# Minibinder mutations against a Pirellulaceae acyl-CoA thioesterase

The target is an acyl-CoA thioesterase from Pirellulaceae.

Target sequence: MPPTADRPNELAGYLALVTLPVQWGDQDAFGHVNNAVPLRWFESSRIVLLEEHDLSHLMGEGELVPLVASITCNYRRQITYPDAVCIGTRVAELRHSRMTLSHAVYSRQQRQIVADGQTVVVFYNRAKQRPTRVPVELRERLAPAGVTAPAGSSSPTPDQG

Starting binder: MDDDDWLTITFKLVFKNSDGDRFVFTVTLRASEDYPDEDSFLDALLELAAKNPGAKRLRLFRA

This is the structural model for those sequences.
């Protein structure tokens, strides 16, 4: 993460901020970034979130497998080269066996959020092939602010449009 | 936010483990009316379907 880069106000409250250049090749024949690309940006920001909190060992190398069960993406504005995007990720909810992440993509060229959405991760036991609890160390490091109970908590209101 | 005017596509990818347990991967893509790129939506859906490591077959029943 850039240590001193200005953080857009639209991404206040996000835990992981990833800044990436938009590549010329991200565009398709219609002259804008292909709609698959923001989904890759969500993934990149999720990985950075885990790395920044020393949770890289949870990326599926052991008995525990984080499985993406759901992705939602809202496409608000088309993105074109040249640009740079800042992707924010925050934990919206932790339940027994699942983590919901909220993502937002800020375009520096347009100075606004151009895409946002959520990823739901279910933690899966490889040997037993069934869901298992969210690891304690993940809860301890990533629990949403002001939430101490693992189940039933509502996410804080994220609304700053 | 007026979600009634947005184009929304939802699909589900279903795969099963050897014990018969089902795992469903749900994708919801939404575009505002000012975002008129429906063909690129299909590209996104096809890429997600192709990249899911547990999905050998696309199954839409009961989805």
């Amino acid at each position: 993460m850039p240590p001193t880069a200005d953080r857009p106000n639209e991404l206040a409250g996000y835990l992981a901020l990833v800044t990436l250049p938009v590549q010329w090749g991200d565009q398709d024949a219609f002259g804008h970034v292909n709609n698959a690309v923001p989904l890759r940006w969500f993934e990149s920001s999720r990985i950075v979130l885990l790395e920044e909190h020393d949770l890289s060992h949870l990326m599926g190398e052991g008995e525990l497998v984080p499985l993406v069960a759901s992705i939602t993406c809202n496409y608000r504005r088309q993105i074109t080269y040249p640009d740079a995007v800042c992707i924010g990720t925050r934990v919206a909810e932790l339940r027994h066996s699942r983590m919901t992440l909220s993502h937002a993509v800020y375009s520096r060229q347009q100075r606004q959020i151009v895409a946002d959405g959520q990823t739901v991760v279910v933690f899966y036991n490889r040997a037993k092939q069934r869901p298992t609890r969210v690891p304690v160390e993940l809860r301890e490091r990533l629990a949403p602010a002001g939430v101490t109970a693992p189940a039933g908590s509502s996410s804080p209101t994220p609304d700053q449009g | 936010m007026d979600d009634d005017d947005w184009l929304t596509i939802t699909f589900k990818l279903v795969f099963k483990n050897s014990d018969g347990d089902r795992f469903v991967f749900t994708v919801t893509l939404r575009a505002s009316e000012d975002y008129p790129d429906e063909d690129s939506f299909l590209d996104a859906l096809l890429e997600l379907a192709a990249k899911n490591p547990g999905a050998k077959r696309l199954r839409l029943f009961r989805a």

All structures and outcomes here are computed predictions, and none has been tested by experiment.

## Round 1: Y35L

Compared with the starting design, Y35L is predicted to bind about equally well. In a binder loop, Y35 hydrogen-bonds to target N35 and lies against target Y75 through Q78, whereas leucine only grazes N35. The binder shifts, losing some contacts and gaining others, such as its P36 against target N35, which may compensate. The starting design remains the current lead.

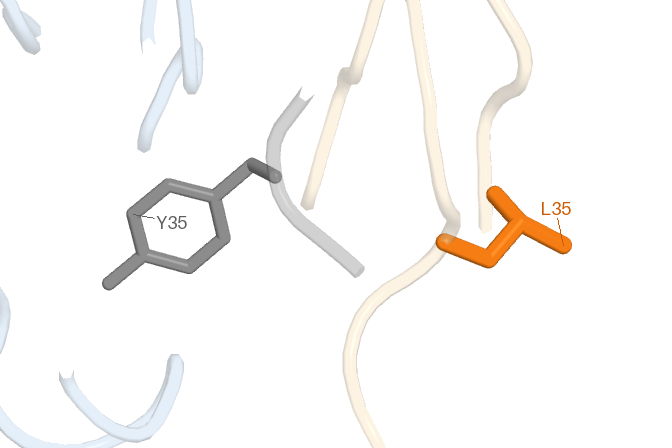
Y35L, with the old binder laid onto the new pose, the old side chain gray and the new one orange; target residues, blue in close-ups, are too distant to draw here. Here and below, any dashes link polar atoms that lie close in one sampled model; a bond that most other predictions lack is treated as absent in the text.

## Round 2: V24E, T28S and L29I

Should V24E, T28S and L29I be made, predicted recognition of the target deteriorates. All lie in the binder's second strand, which pairs with a target strand. Originally V24 skims target A69, T28 makes backbone hydrogen bonds to target I71 and C73, and L29 rests against target Y75. The variant cannot be placed reliably and is dropped, with no single mutation identifiable as the cause.

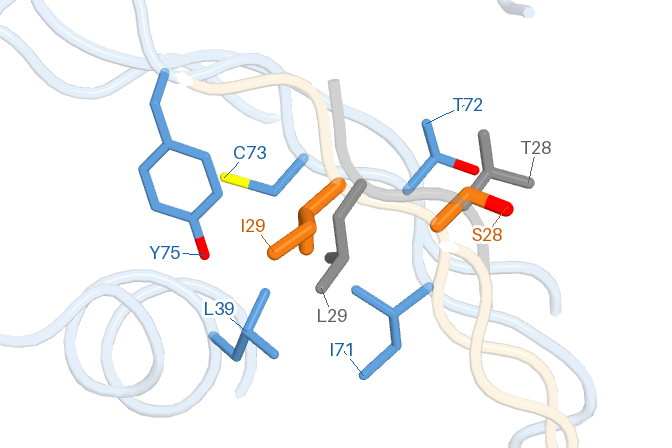
T28S and L29I beside target L39, I71, T72, C73 and Y75.

## Round 3: L29I, R30V and E47M

When L29I, R30V and E47M are applied, binding is expected to weaken greatly. In the current lead, R30 pairs its backbone with target C73 and Y75 and hydrogen-bonds to N74, while helix residue E47 forms a salt bridge with target R40. Valine and methionine cannot supply such polar side-chain contacts, and isoleucine changes the shape offered to target Y75. Any of these may matter, but the variant's position is unresolved. None is kept.

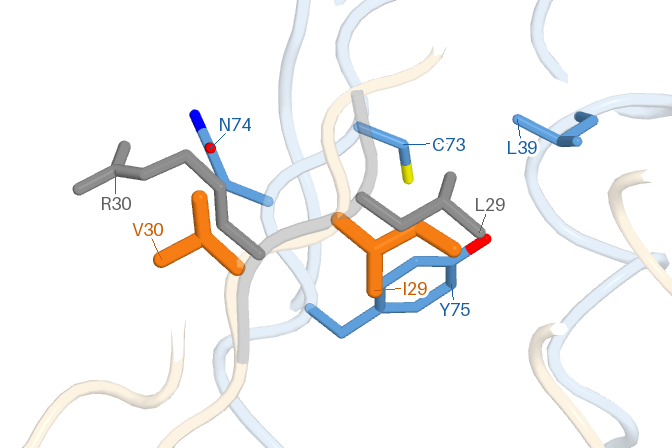
R30V and L29I with target L39, C73, N74 and Y75.

## Round 4: A31L

Once A31L is introduced, the modelled interaction weakens. Binder A31, at the end of the second strand, only brushes target Y75. Leucine may be too bulky there, although no dependable bound structure emerges to show a clash. Alanine stays.

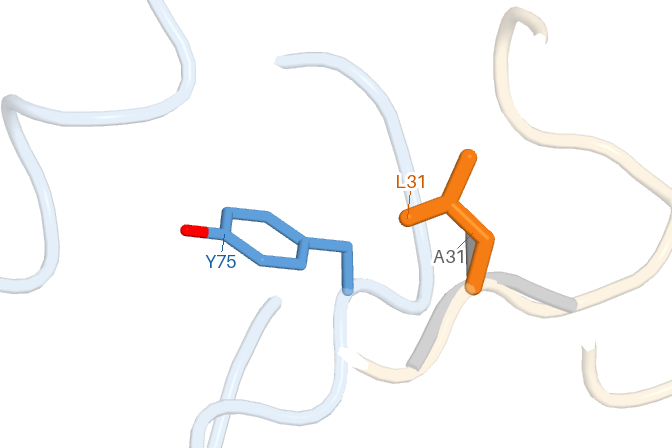
A31L next to target Y75.

## Round 5: T26Y, D37H and F41Q

With T26Y, D37H and F41Q engineered in, the binder is predicted to be a looser partner. In the current lead, T26 bonds through its backbone to target A69 and I71, loop residue D37 hydrogen-bonds to target H32, and helix residue F41 meets target Y75. Replacing that aromatic contact with a polar amide could be costly, but the effects cannot be separated and the new arrangement is uncertain. All three are discarded.

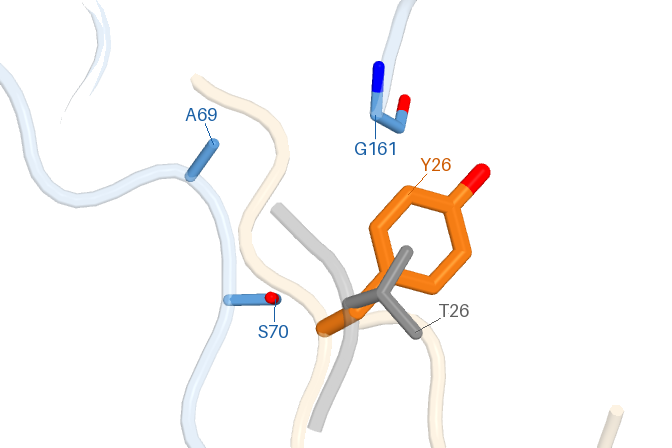
T26Y with target A69, S70 and G161.

## Round 6: Y35F

Set against the current lead, Y35F is computed to bind worse. Phenylalanine keeps the ring but lacks the hydroxyl available for bonding to target N35, and the variant has no trustworthy placement. Leucine also lacks that hydroxyl and is tolerated, so the contacts do not explain the difference. The binder keeps Y35.

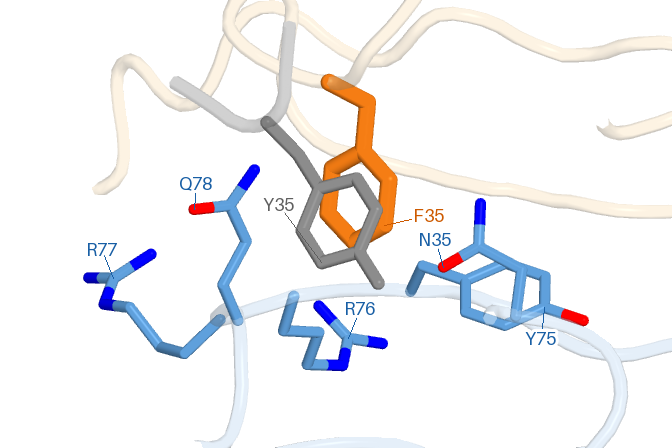
Y35F laid onto the earlier design's pose, with target N35 and Y75 through Q78.

## Round 7: D19T, F25N and E47Q

Should D19T, F25N and E47Q be made, recognition is expected to deteriorate. Binder D19, in a loop, has only glancing contact with target K128 and Q129, but binder F25 covers the target strand from V68 to I71. Asparagine gives up that broad hydrophobic face, and E47Q removes the charge opposite target R40. Either loss is a plausible cause, with no reliable complex to decide between them. The current lead stands.

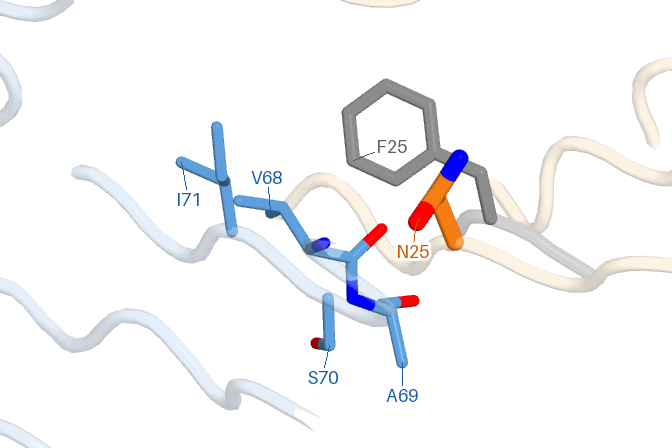
F25N superposed on the earlier pose, beside target V68, A69, S70 and I71.

## Round 8: E47T

When E47T is applied alone, predicted binding weakens. Binder E47 lies against target A36 and R40 and pairs with the arginine's charge. Threonine is short, neutral and less suited to a helix, so the lost salt bridge is a likely contributor, though the variant's geometry is unclear. Glutamate is retained.

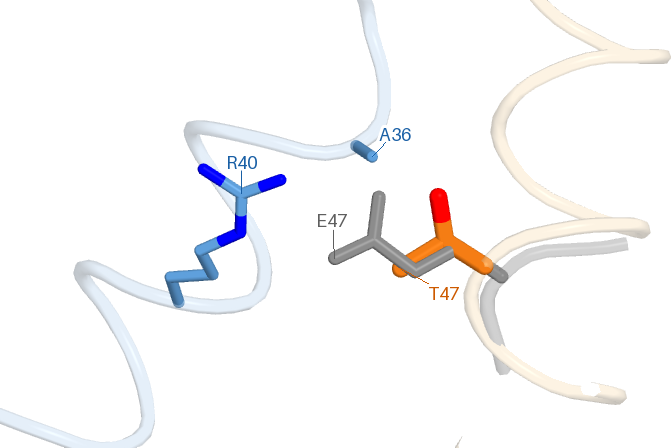
E47T laid onto the earlier pose, with target A36 and R40.

## Round 9: M1F, A44Q and K51Q

Once M1F, A44Q and K51Q are introduced, the computed interaction weakens. Binder M1 hardly reaches target R76 and binder K51 has no consistent partner, while A44, on the binder's helix, sits against target N35 and A36. A long polar side chain at that close contact is the natural suspect, but it is not tested alone and the variant docks unconvincingly. The set is rejected.

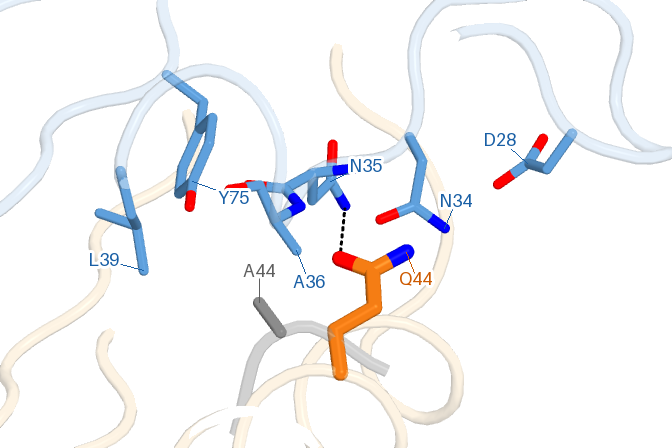
A44Q among target D28, N34, N35, A36, L39 and Y75.

## Round 10: S32Q

If S32Q is built in, the target is expected to find the binder a looser partner. Binder S32, just past the second strand, makes a backbone hydrogen bond with target Y75. Glutamine could in principle make the same bond, and without a credible model of the complex the contacts leave the loss unexplained. Serine stays.

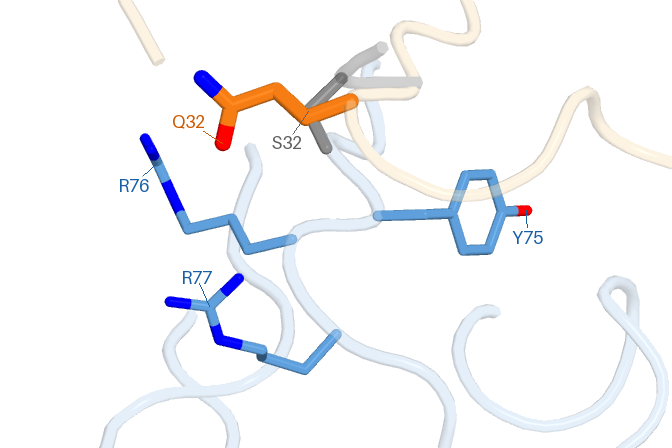
S32Q near target Y75, R76 and R77.

## Round 11: A44Y

Judged against the current lead, A44Y has worse predicted binding. A large ring replaces the methyl group that faces target N35 and A36. No well-defined complex results, which suggests that tyrosine overfills the space between the binder's helix and the target. It is not carried forward.

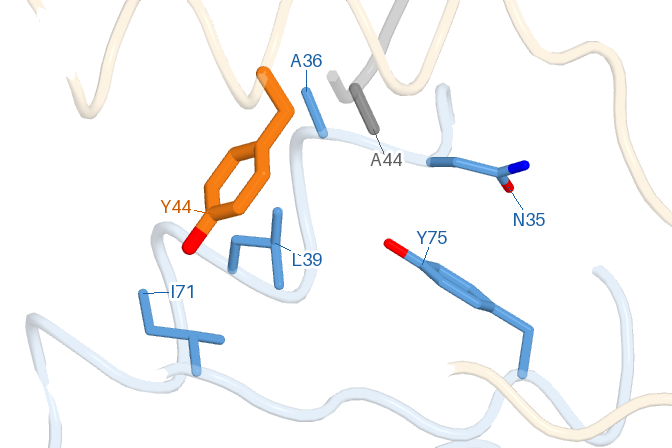
A44Y overlaid on the earlier pose, with target N35, A36, L39, I71 and Y75.

## Round 12: A44V

Should A44V be made, predicted recognition improves greatly. Valine touches the same target residues as alanine, N35 and A36, and probably fills the space more snugly without the bulk of tyrosine. Elsewhere, a hydrogen bond to target Q129 passes from binder S18 to N17, binder Y35 leaves target R76, and binder L48 leaves target L39. The gain thus seems to reflect fit more than additional partners. This variant becomes the current lead.

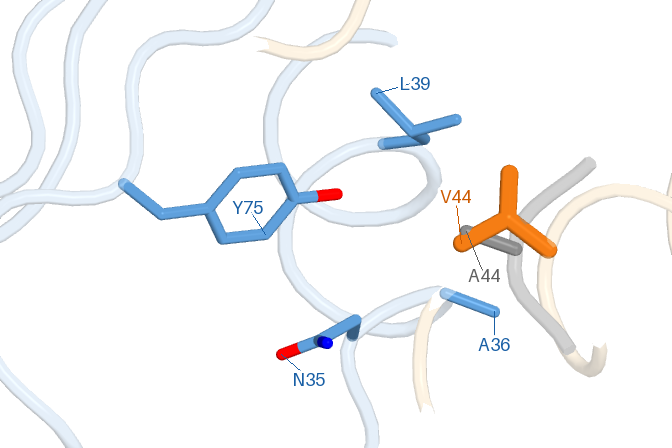
A44V with target N35, A36, L39 and Y75.

## Round 13: L29R

When L29R is applied to the new lead, binding is predicted to weaken sharply. Binder L29 offers a hydrophobic surface to target Y75, which binder F41 also touches. Arginine would bring a long, charged side chain into that cluster, a likely penalty, although the variant cannot be positioned with any certainty. Leucine is kept.

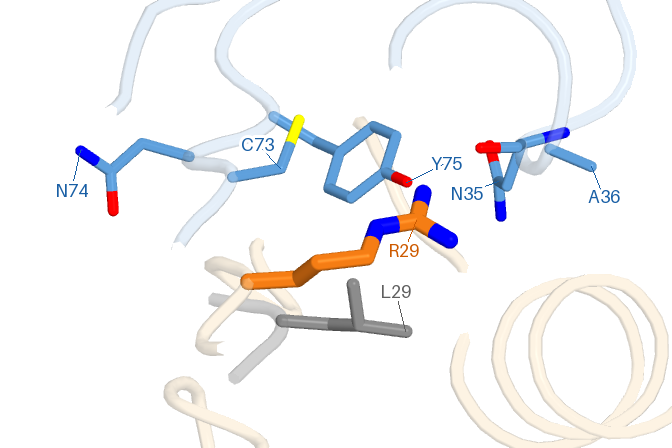
L29R laid onto the earlier pose, with target N35, A36, C73, N74 and Y75.

## Round 14: R59L, L60M and A63N

Once R59L, L60M and A63N are introduced, the modelled interaction strengthens. These positions, in the binder's third strand and at its C-terminus, make no lasting target contact before or after. Binder S18 regains its hydrogen bond to target Q129, but the contacts offer little explanation otherwise. An indirect effect through the binder's fold is possible. All three mutations join A44V in the current lead, with no way to divide the credit.

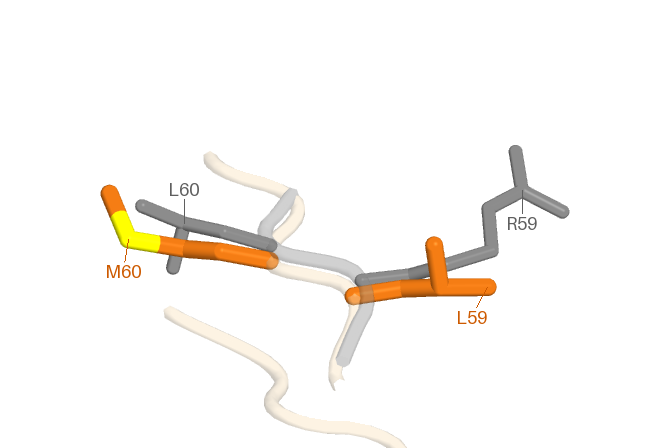
R59L and L60M, with no target residue near enough to draw.

## Round 15: D3N

If D3N is engineered in, the binder is predicted to be an essentially unchanged partner. Neither aspartate nor asparagine holds a target contact from this N-terminal loop, so the charge seems unimportant. Binder Y35 recovers contact with target R76, while binder S18 loses its bond to target Q129. The mutation is not adopted.

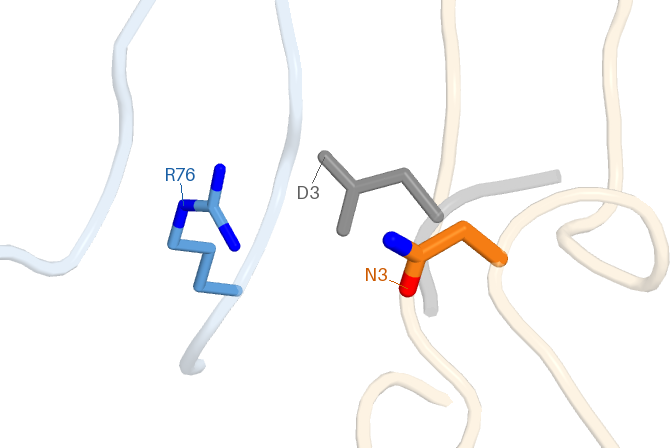
D3N with target R76.

## Round 16: V44N

Compared with the current lead, V44N is computed to bind far worse. Asparagine is close to valine in size but presents a polar amide where valine nestles against target N35 and A36. The variant finds no clear binding position. Size alone therefore seems insufficient, and burying an amide without good partners may be the cost. Valine stays.

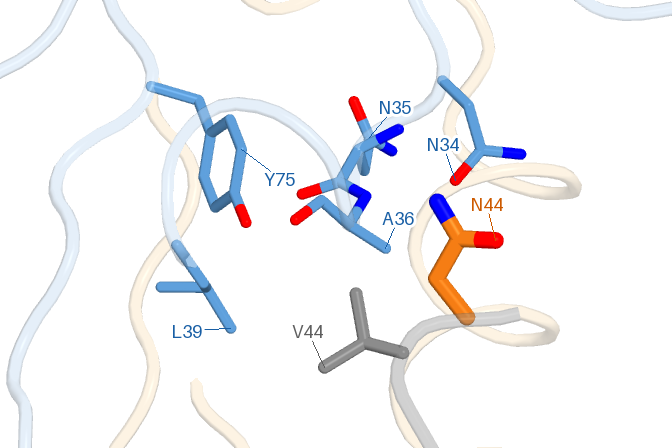
V44N superposed on the earlier pose, with target N34, N35, A36, L39 and Y75.

## Round 17: F25L, F41A and V44D

Should F25L, F41A and V44D be made, recognition is expected to deteriorate severely. The binder loses the F25 ring over target V68 to I71 and the F41 ring against target N35 and Y75, and gains a charge facing target N35 and A36. Round 16 makes V44D a reasonable suspect, but all three may contribute, and the bound arrangement is undetermined. None is retained.

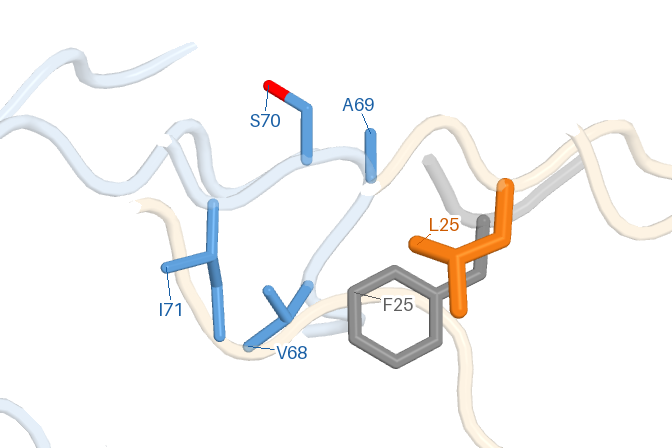
F25L laid onto the earlier pose, beside target V68, A69, S70 and I71.

## Round 18: T28I

When T28I is applied, predicted binding persists about unchanged. Isoleucine preserves threonine's backbone hydrogen bonds to target I71 and C73 and its contact with target T72. Both residues are beta-branched and suit a strand, and the hydroxyl appears dispensable. The current lead keeps T28.

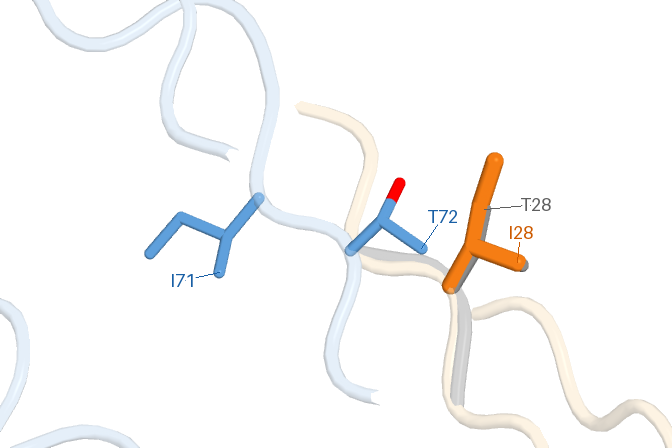
T28I beside target I71 and T72.

## The final design

The best design overall carries A44V, R59L, L60M and A63N. It is predicted to bind far better than the starting design, with a confidently modelled interface.

Final sequence: MDDDDWLTITFKLVFKNSDGDRFVFTVTLRASEDYPDEDSFLDVLLELAAKNPGAKRLLMFRN

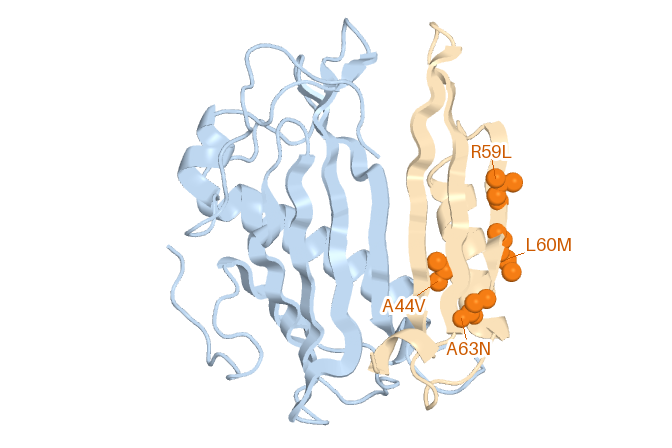
The whole final complex, with the target pale blue, the binder pale orange and side chains that differ from the start as orange spheres.

## What the predictions favor

The predictions favor a binder strand paired with the target strand from A69 to Y75, through backbone hydrogen bonds at binder positions 26, 28, 30 and 32. Position 28 accepts threonine or isoleucine. Hydrophobic side chains accompany the pairing, with binder F23 and F25 near target A69, and binder L29 and F41 against target Y75. Support for keeping F25, F41 and the polar R30 comes only from their contacts and from combined mutations.

On the binder's helix, the clearest preference is a compact hydrophobic residue at position 44, facing target N35 and A36, with valine the best of those tried. Position 47 favors glutamate, probably for its salt bridge to target R40. Binder loop position 35 accepts tyrosine or, with a shifted pose, leucine. Changes near the binder's C-terminus can also help predicted binding without direct contact.

The binder substitutions to avoid, according to these predictions, are a bulky ring or polar side chain at 44, arginine at 29, threonine at 47, phenylalanine at 35, and enlarging A31 to leucine or S32 to glutamine.